The target was a DUF892 family protein from the Terrabacteria group.

Target sequence: MPITNAQEKFVHELADMYDAEHQFLEAMGRMREMASDESLRMMLEEHMQQTEEQIQNLEEVFAELGEEPKRQECMGAKGLIDEGARMMEEVSSPELRDSVIAGAATKAEHYEMVGYADLIDGAEMLKKRKALRLLEQNREQESSAARRLERIAPRLGRAAA

Starting minibinder sequence: MKSFKSKKTGNTVFVFTRKGRRPLLYAFKSKLTKDGNIVVSFDPEDGKLFYIKNKKDVEEALDYLKENGFDEEIIEKVRKLLKF

Computed backbone of the complex, before any changes:
């Protein structure tokens, strides 16, 4: 289906991010059940709460546009999750698994930060002030999570050595 | 957020609740390996997400949990979290 204007592009990207957030929420739940390191488990739990909040924020963005929330399958999120899940199946220790989980989560956070930057640009162009604030809030949460993961990932990698 | 795990199947449910916001429930399946370990399934078809907007949604979610190996103790705990 062709996209013919800026609002259609924004709505399509919004639906893509909405789907990505659902996929990442589901993946984090699964990874949290398999993670062993307590700090990693707690970080995943905290970020799952944030992601659920982000999902609801996106629903409010849809509402500001007069749109019903909808999911457009995000192939990027699917690929990152599949990559992480396959690697987890191949590692043989809890420490290696924790390191793989942290790496997969970090990739997801950076993917989302780029996606939110695009949405923020669109919200500014369309002059959607509430959407802009909600999207900026979501992006900041992703950026903060990425920084936390980057701080603990070296320790998890060393523990796996 | 609250989570529960079926001792029988290893299946897991997460329940997200906040004041003034619709609840969300997400459940997924685990598999028993040949070696007796329980491993989480990453197959998207082995999980289901419920937006809880009314009592009908609550009953659908609870029925799903009953059909997927969650015992009555867990069902009642989830019901209390999702009550209106």
């Amino acid at each position: 289906m062709p996209i013919t204007n800026a609002q259609e592009k924004f709505v399509h990207e919004l639906a893509d991010m909405y789907d990505a957030e659902h996929q990442f929420l589901e993946a984090m739940g699964r990874m949290r059940e398999m993670a062993s390191d307590e700090s990693l488990r707690m970080m995943l739990e905290e970020h799952m709460q944030q992601t659920e909040e982000q999902i609801q924020n996106l629903e409010e963005v849809f509402a500001e546009l007069g749109e019903e929330p909808k999911r457009q399958e995000c192939m990027g999120a699917k690929g990152l999750i599949d990559e992480g899940a396959r690697m987890m199946e191949e590692v043989s220790s809890p420490e290696l698994r924790d390191s793989v989980i942290a790496g997969a989560a970090t990739k997801a956070e950076h993917y989302e930060m780029v996606g939110y930057a695009d949405l923020i640009d669109g919200a500014e162009m369309l002059k959607k002030r509430k959407a802009l604030r909600l999207l900026e809030q979501n992006r900041e949460q992703e950026s903060s999570a990425a920084r936390r993961l980057e701080r603990i990932a070296p320790r998890l990698g060393r523990a796996a050595a | 957020m609250k989570s529960f795990k079926s001792k029988k199947t290893g299946n897991t449910v997460f329940v997200f609740t906040r004041k003034g916001r619709r609840p969300l429930l997400y459940a997924f399946k685990s598999k028993l390996t040949k070696d007796g370990n329980i491993v989480v399934s990453f197959d998207p078809e082995d999980g289901k997400l419920f937006y809880i907007k009314n009592k009908k949604d609550v009953e659908e979610a609870l029925d799903y949990l009953k059909e997927n190996g969650f015992d009555e103790e867990i069902i009642e705990k989830v019901r209390k979290l999702l009550k209106f």

None of these binders was made or tested, and every structure and binding effect described here is a prediction.

With F42Y+Y51Q, the binder's predicted affinity fell sharply below that of the starting design, the first reference. Phe42 had rested against target Arg30, Met31, Ala85 and Met88, while Tyr51 hydrogen-bonded to target His22. The variant could not be placed reliably. A hydroxyl may have suited the largely nonpolar pocket poorly, or glutamine may have failed to replace the ring at His22.

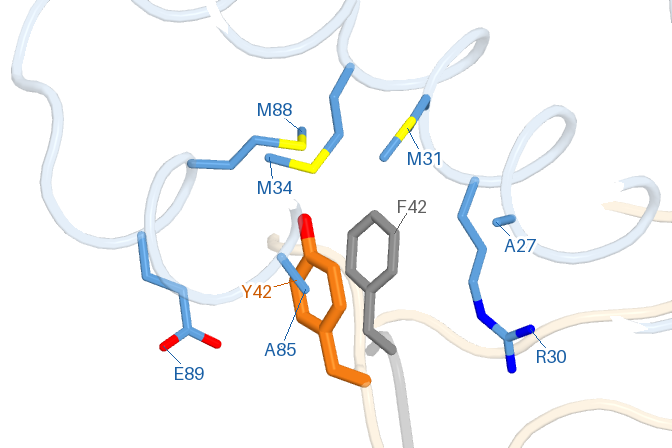
F42Y on the earlier pose near target Arg30, Met31, Ala85 and Met88, with the old side chain gray, the new one orange and target residues blue. In every panel, a dashed line is a polar contact in that particular model; the text goes by what most predictions agree on, which may be fewer bonds.

Computationally, the binder carrying K5R+S41D bound far less favorably than the reference. Lys5 had formed a salt bridge with target Glu33, and the backbone of Ser41 a hydrogen bond with target Arg30. Both interactions remained chemically possible, and without a dependable pose the loss went unexplained.

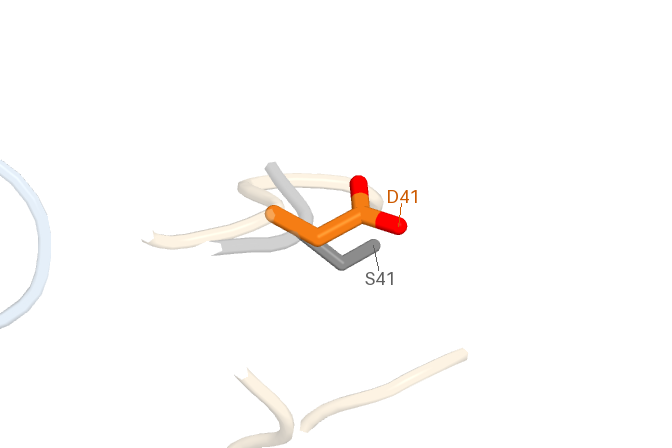
S41D on the earlier pose, with no target residue close enough to draw.

In the presence of R18D+Y26K, modelled binding appeared greatly diminished. Arg18 had paired with target Glu52 and touched Glu53, while Tyr26 hydrogen-bonded to target Arg30 and the Glu26 backbone. No clear pose emerged. Aspartate near glutamates and lysine near arginine could each have introduced repulsion.

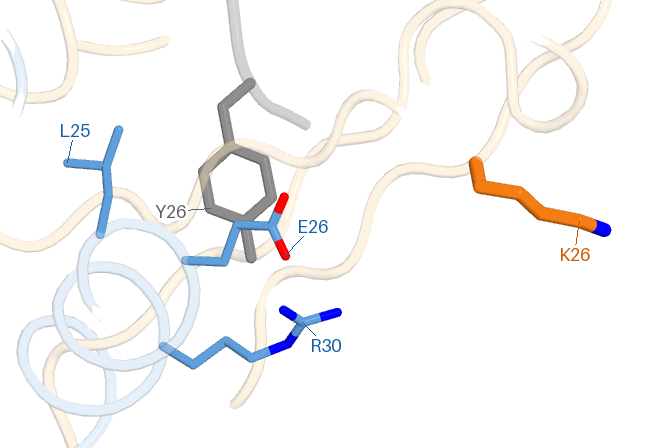
Y26K on the earlier pose beside target Leu25, Glu26 and Arg30.

Given F14L+R18L, much weaker binding was expected. Phe14 had spanned target Gly29, Arg32 and Met48, but leucine reached only Gly29. Leu18 met target Gln49 in place of the Glu52 salt bridge, and binder Phe16 lost target Leu25 and Glu52. New contacts, including a bridge from binder Arg21 to target Glu53, apparently did not compensate.

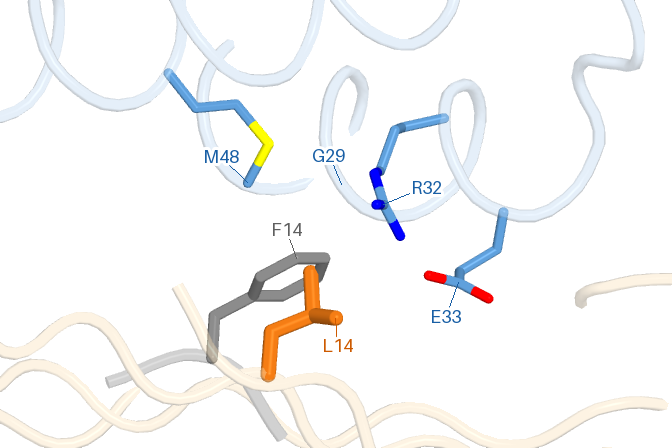
F14L beside target Gly29, Arg32, Glu33 and Met48.

F16V+F28P was predicted to be far weaker than the reference. Phe16 had covered target Leu25, Met48, Gln49 and Glu52, and Phe28 had covered target Gly29, Arg30 and Glu33. The variant's position was uncertain. Both substitutions removed broad rings, and proline, lacking a backbone NH, may also have disturbed its strand.

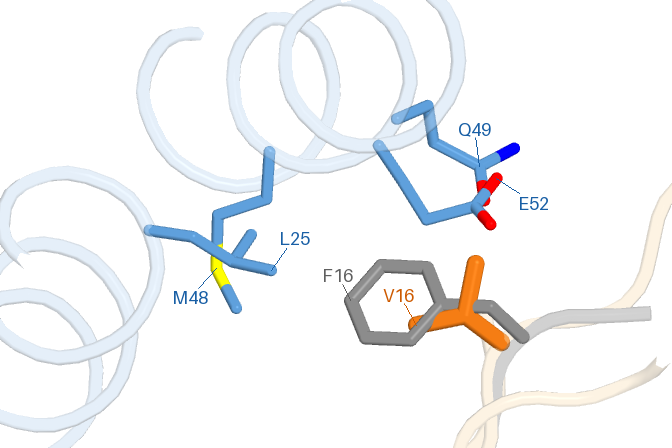
F16V on the earlier pose near target Leu25, Met48, Gln49 and Glu52.

With R18L+R22L built in, the modelled binder became a much looser partner. These loop arginines had formed salt bridges with target Glu52 and, for Arg22, Glu59. No trustworthy pose was found, plausibly because leucines offered this acidic surface no complementary charge.

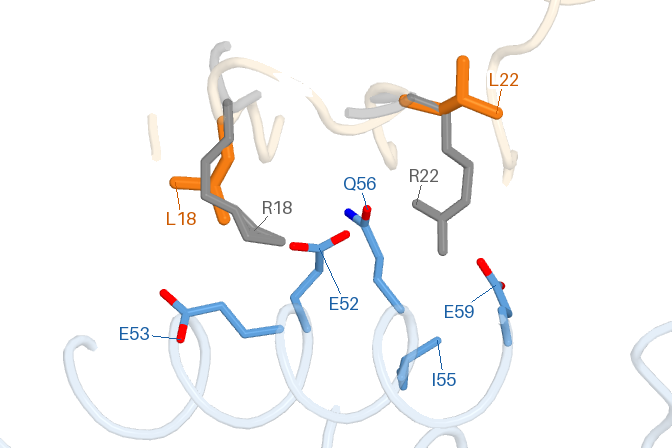
R18L+R22L on the earlier pose near target Glu52, Glu53, Gln56 and Glu59.

When the binder carried Y26R+V40A, its predicted affinity dropped steeply. Tyr26 had engaged target Glu26 and Arg30, and Val40 had leaned against target Arg30 and Met34. The new contacts could not be established. Arginine replaced a ring with positive charge near Arg30, while alanine offered less nonpolar surface, and either may have mattered.

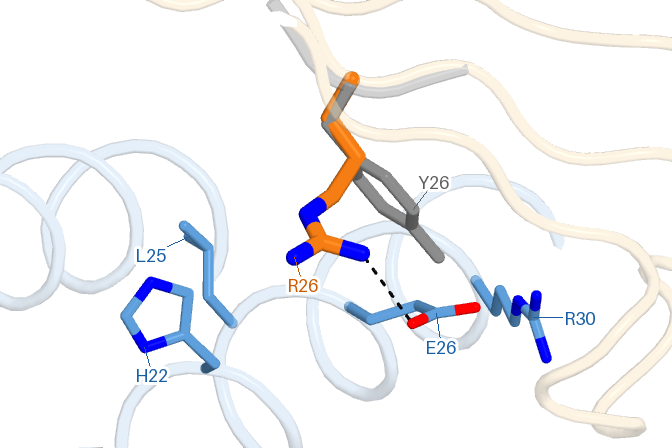
Y26R beside target His22, Leu25, Glu26 and Arg30.

In the calculations, F14H+F16L bound far less well than the reference. The neighboring phenylalanines had shared target Met48 and covered the surface from Leu25 to Arg32. The variant had no convincing pose, suggesting that a more polar ring and a smaller aliphatic chain together made a poor cover for this patch.

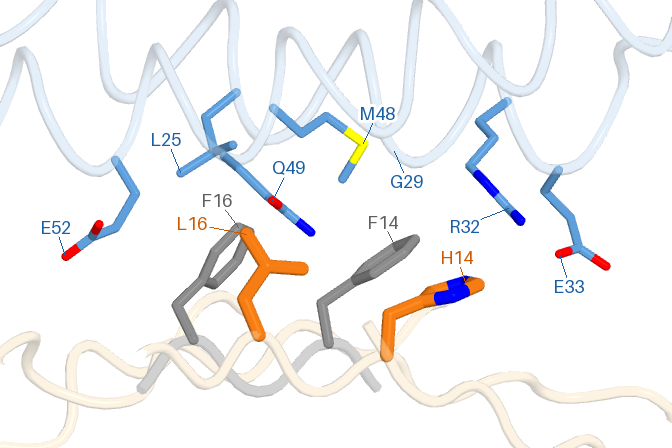
F14H+F16L near target Leu25, Gly29, Arg32, Met48 and Glu52.

With R22W+F28L present, predicted binding looked severely reduced. Tryptophan could not reproduce the salt bridges from Arg22 to target Glu52 and Glu59, and leucine lacked the flat face that Phe28 had laid over target Gly29. With the pose unresolved, these remained possible causes only.

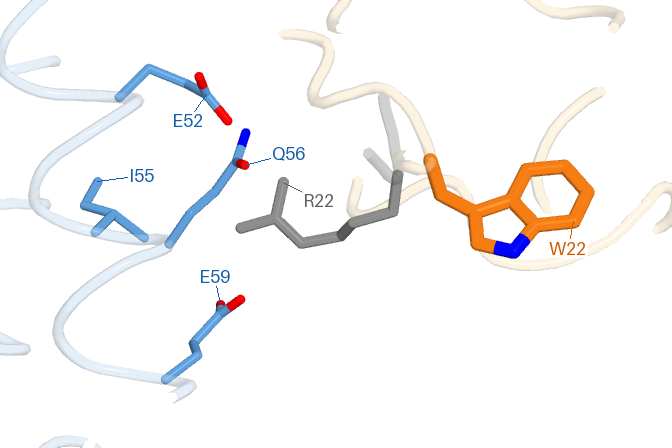
R22W beside target Glu52, Ile55, Gln56 and Glu59.

Given Y26F+F42W, the prediction was for improved binding. Trp42 kept the contacts of Phe42 and extended to target Ala27 and Ile81, suggesting that the pocket had room for a larger ring. Phe26 stayed against target Glu26 but gave up the tyrosine's hydrogen bonds. Elsewhere, binder Ser3 gained a hydrogen bond to target Arg32, and binder Leu49 reached target Glu26, while the Arg18 bridge to target Glu52 and the Arg21 hydrogen bond to target Gln56 lapsed. Neither substitution could be credited alone, and both went forward in the new reference.

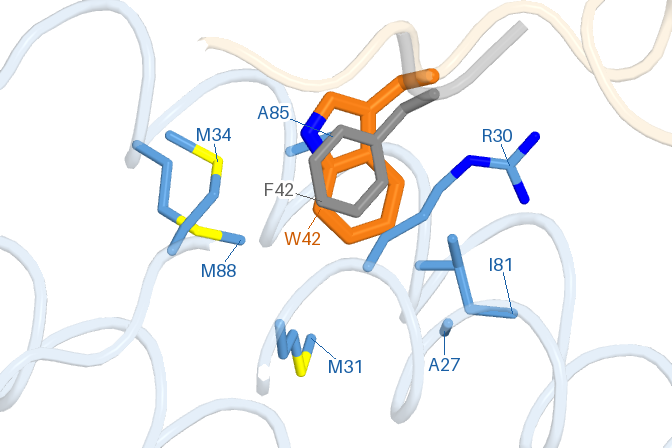
F42W among target Ala27, Arg30, Met31, Met34, Ile81, Ala85 and Met88.

W42Y+L49K came out far weaker than this reference in the modelling. Trp42 had occupied the pocket, and Leu49 had lain against target His22 and Glu26. As with the earlier Tyr42 variant, no reliable pose resulted. The hydroxyl was again a suspect, though lysine also replaced a nonpolar side chain.

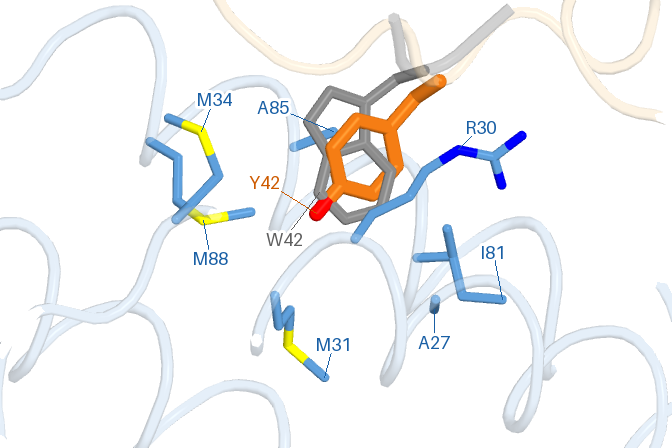
W42Y near target Ala27, Met31, Ile81, Ala85 and Met88.

Introducing M1N+R18K made the binder a far looser predicted partner. Met1 had contacted target Glu45, Met48 and Gln49, and Arg18 had touched target Glu53. The binder took a different pose, with Asn1 grazing target Gly79 and Lys18 pairing with target Glu73. Keeping the positive charge was not enough to preserve the pose in this combination.

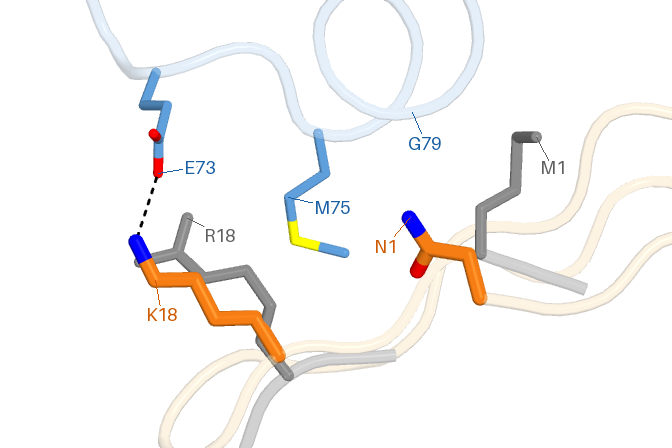
M1N+R18K near target Glu73, Met75 and Gly79, with the old binder laid onto the new pose.

Once the binder carried V40P+F50L, its predicted affinity rose. Pro40 touched target Arg30 and Met34 just as valine had, and neither residue at binder position 50 made steady target contact. Binder Arg18 regained its bridge to target Glu52, and Arg21 its hydrogen bond to target Gln56. The substituted residues' own contacts did not explain the gain, which may have come from subtle changes in the binder's shape. This variant became the reference.

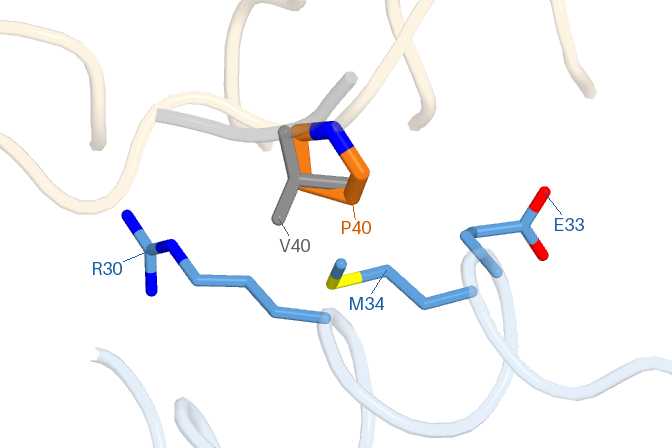
V40P beside target Arg30, Glu33 and Met34.

By computation, the F28W+Y51E binder compared very unfavorably with the reference. Trp28 touched the same target residues as phenylalanine. Glu51 hydrogen-bonded to target Tyr18 and His22, but lost the ring's packing against His22 and sat close to target Glu59, where repulsion was likely. Binder Met1, Ser3 and Thr12 also lost interactions.

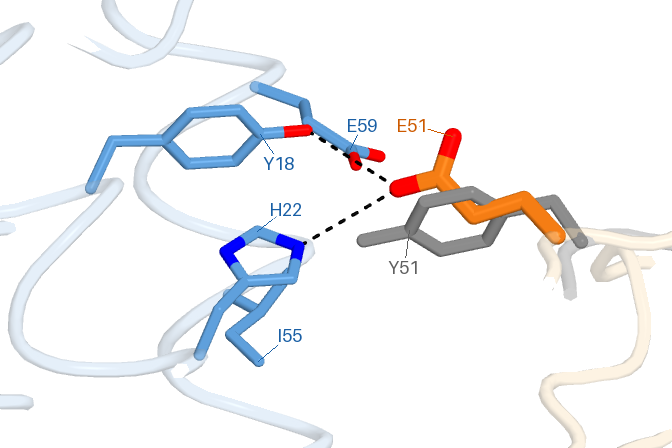
Y51E beside target Tyr18, His22, Ile55 and Glu59.

Under F26K+W42F, computed binding appeared much diminished. Lys26 added a salt bridge to target Glu26, but Phe42 no longer reached target Ala27, Met31 or Ile81. Binder Ser3 and Leu49 lost their contacts with target Arg32 and Glu26, respectively. The new charge pair seemingly could not offset these losses.

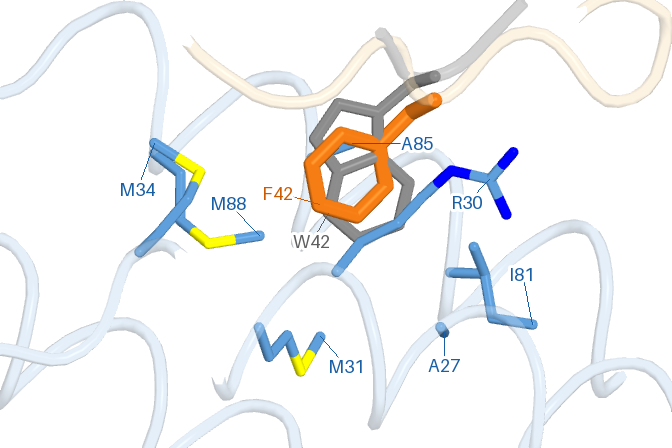
W42F near target Ala27, Arg30, Met31, Met34, Ile81, Ala85 and Met88.

For R18N+W42M, the expectation was greatly reduced binding. Arg18 had bridged target Glu52 and Glu53, whereas Asn18 only brushed target Met75. As the pose moved, Met42 left the tryptophan's pocket for target His110, Met113, Ala146, Arg147 and Glu150. Losing both a charged and an aromatic anchor probably left too little to hold the binder in place.

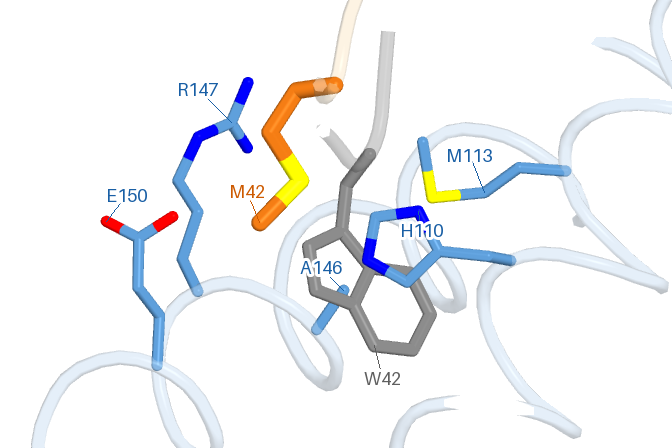
W42M near target His110, Met113, Ala146, Arg147 and Glu150, with the old binder laid onto the new pose.

Against the reference, S3E+R21Q was modelled as much weaker. Glu3 turned the serine's hydrogen bond with target Arg32 into a salt bridge, but brought negative charge close to target Glu33. Gln21 still touched target Gln56, yet lost the hydrogen bond to it and the bridge to target Glu60. The pose shifted, and both substitutions plausibly worsened the charge match.

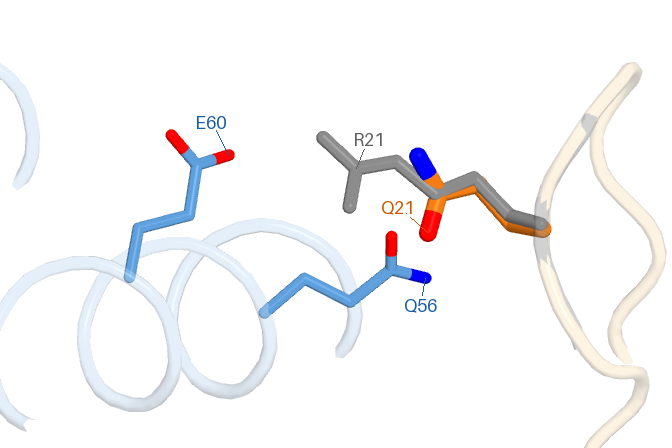
R21Q beside target Gln56 and Glu60.

With R18T+F28W engineered in, the binder was predicted to be a looser partner, though by a smaller margin than in the other losses. Thr18 only skimmed target Gln49 and Glu52, forfeiting the arginine's salt bridges. Trp28 again reached no new target residue, although binder Phe26 gained target Leu25 and Met48, as in the other Trp28 variant. The lost charge pairing was a likely cause, but it was not isolated.

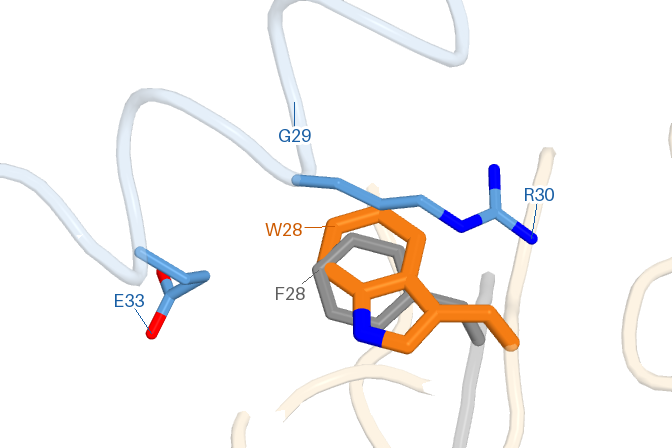
F28W beside target Gly29, Arg30 and Glu33.

The best design overall carried Y26F+V40P+F42W+F50L. It was predicted to bind far better than the starting design, with a confidently modelled interface.

Final sequence: MKSFKSKKTGNTVFVFTRKGRRPLLFAFKSKLTKDGNIVPSWDPEDGKLLYIKNKKDVEEALDYLKENGFDEEIIEKVRKLLKF

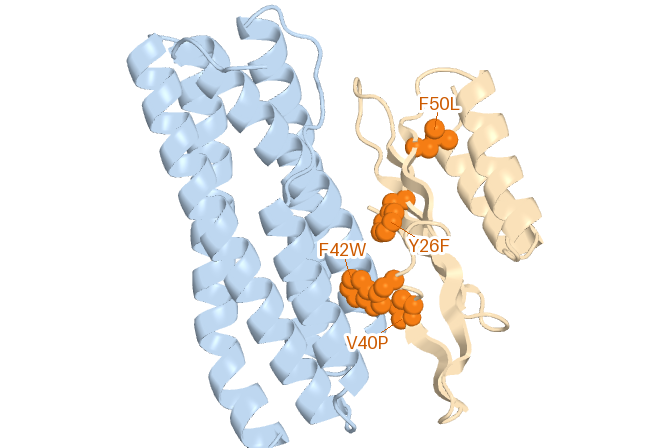
The final complex, with the target pale blue, the binder pale orange and the side chains that differ from the start as orange spheres.

The predictions favored a broad nonpolar face across the target's helices, edged with positive charge. Because substitutions always came in pairs, the preferences at single positions remained inferences. Binder position 42 was best served by tryptophan, in the pocket lined by target Ala27, Met31, Met34, Ile81, Ala85 and Met88, with Pro40 nearby against Arg30 and Met34. Phenylalanines at binder positions 14, 16, 26 and 28 covered the surface around target Leu25, Glu26, Gly29 and Met48. Binder Leu49 and Tyr51 met target His22, and Met1 lay against target Glu45 and Met48.

At the edges, the predictions favored keeping binder Arg18, Arg21 and Arg22 opposite target Glu52, Glu53, Glu59 and Glu60, with Lys5 at target Glu33 and neutral Ser3 at target Arg32. They disfavored variants that replaced those arginines, shrank the aromatic side chains, put tyrosine at position 42 or positive charge at 26, or placed acidic residues near the target's glutamates, even when a new salt bridge or hydrogen bond formed.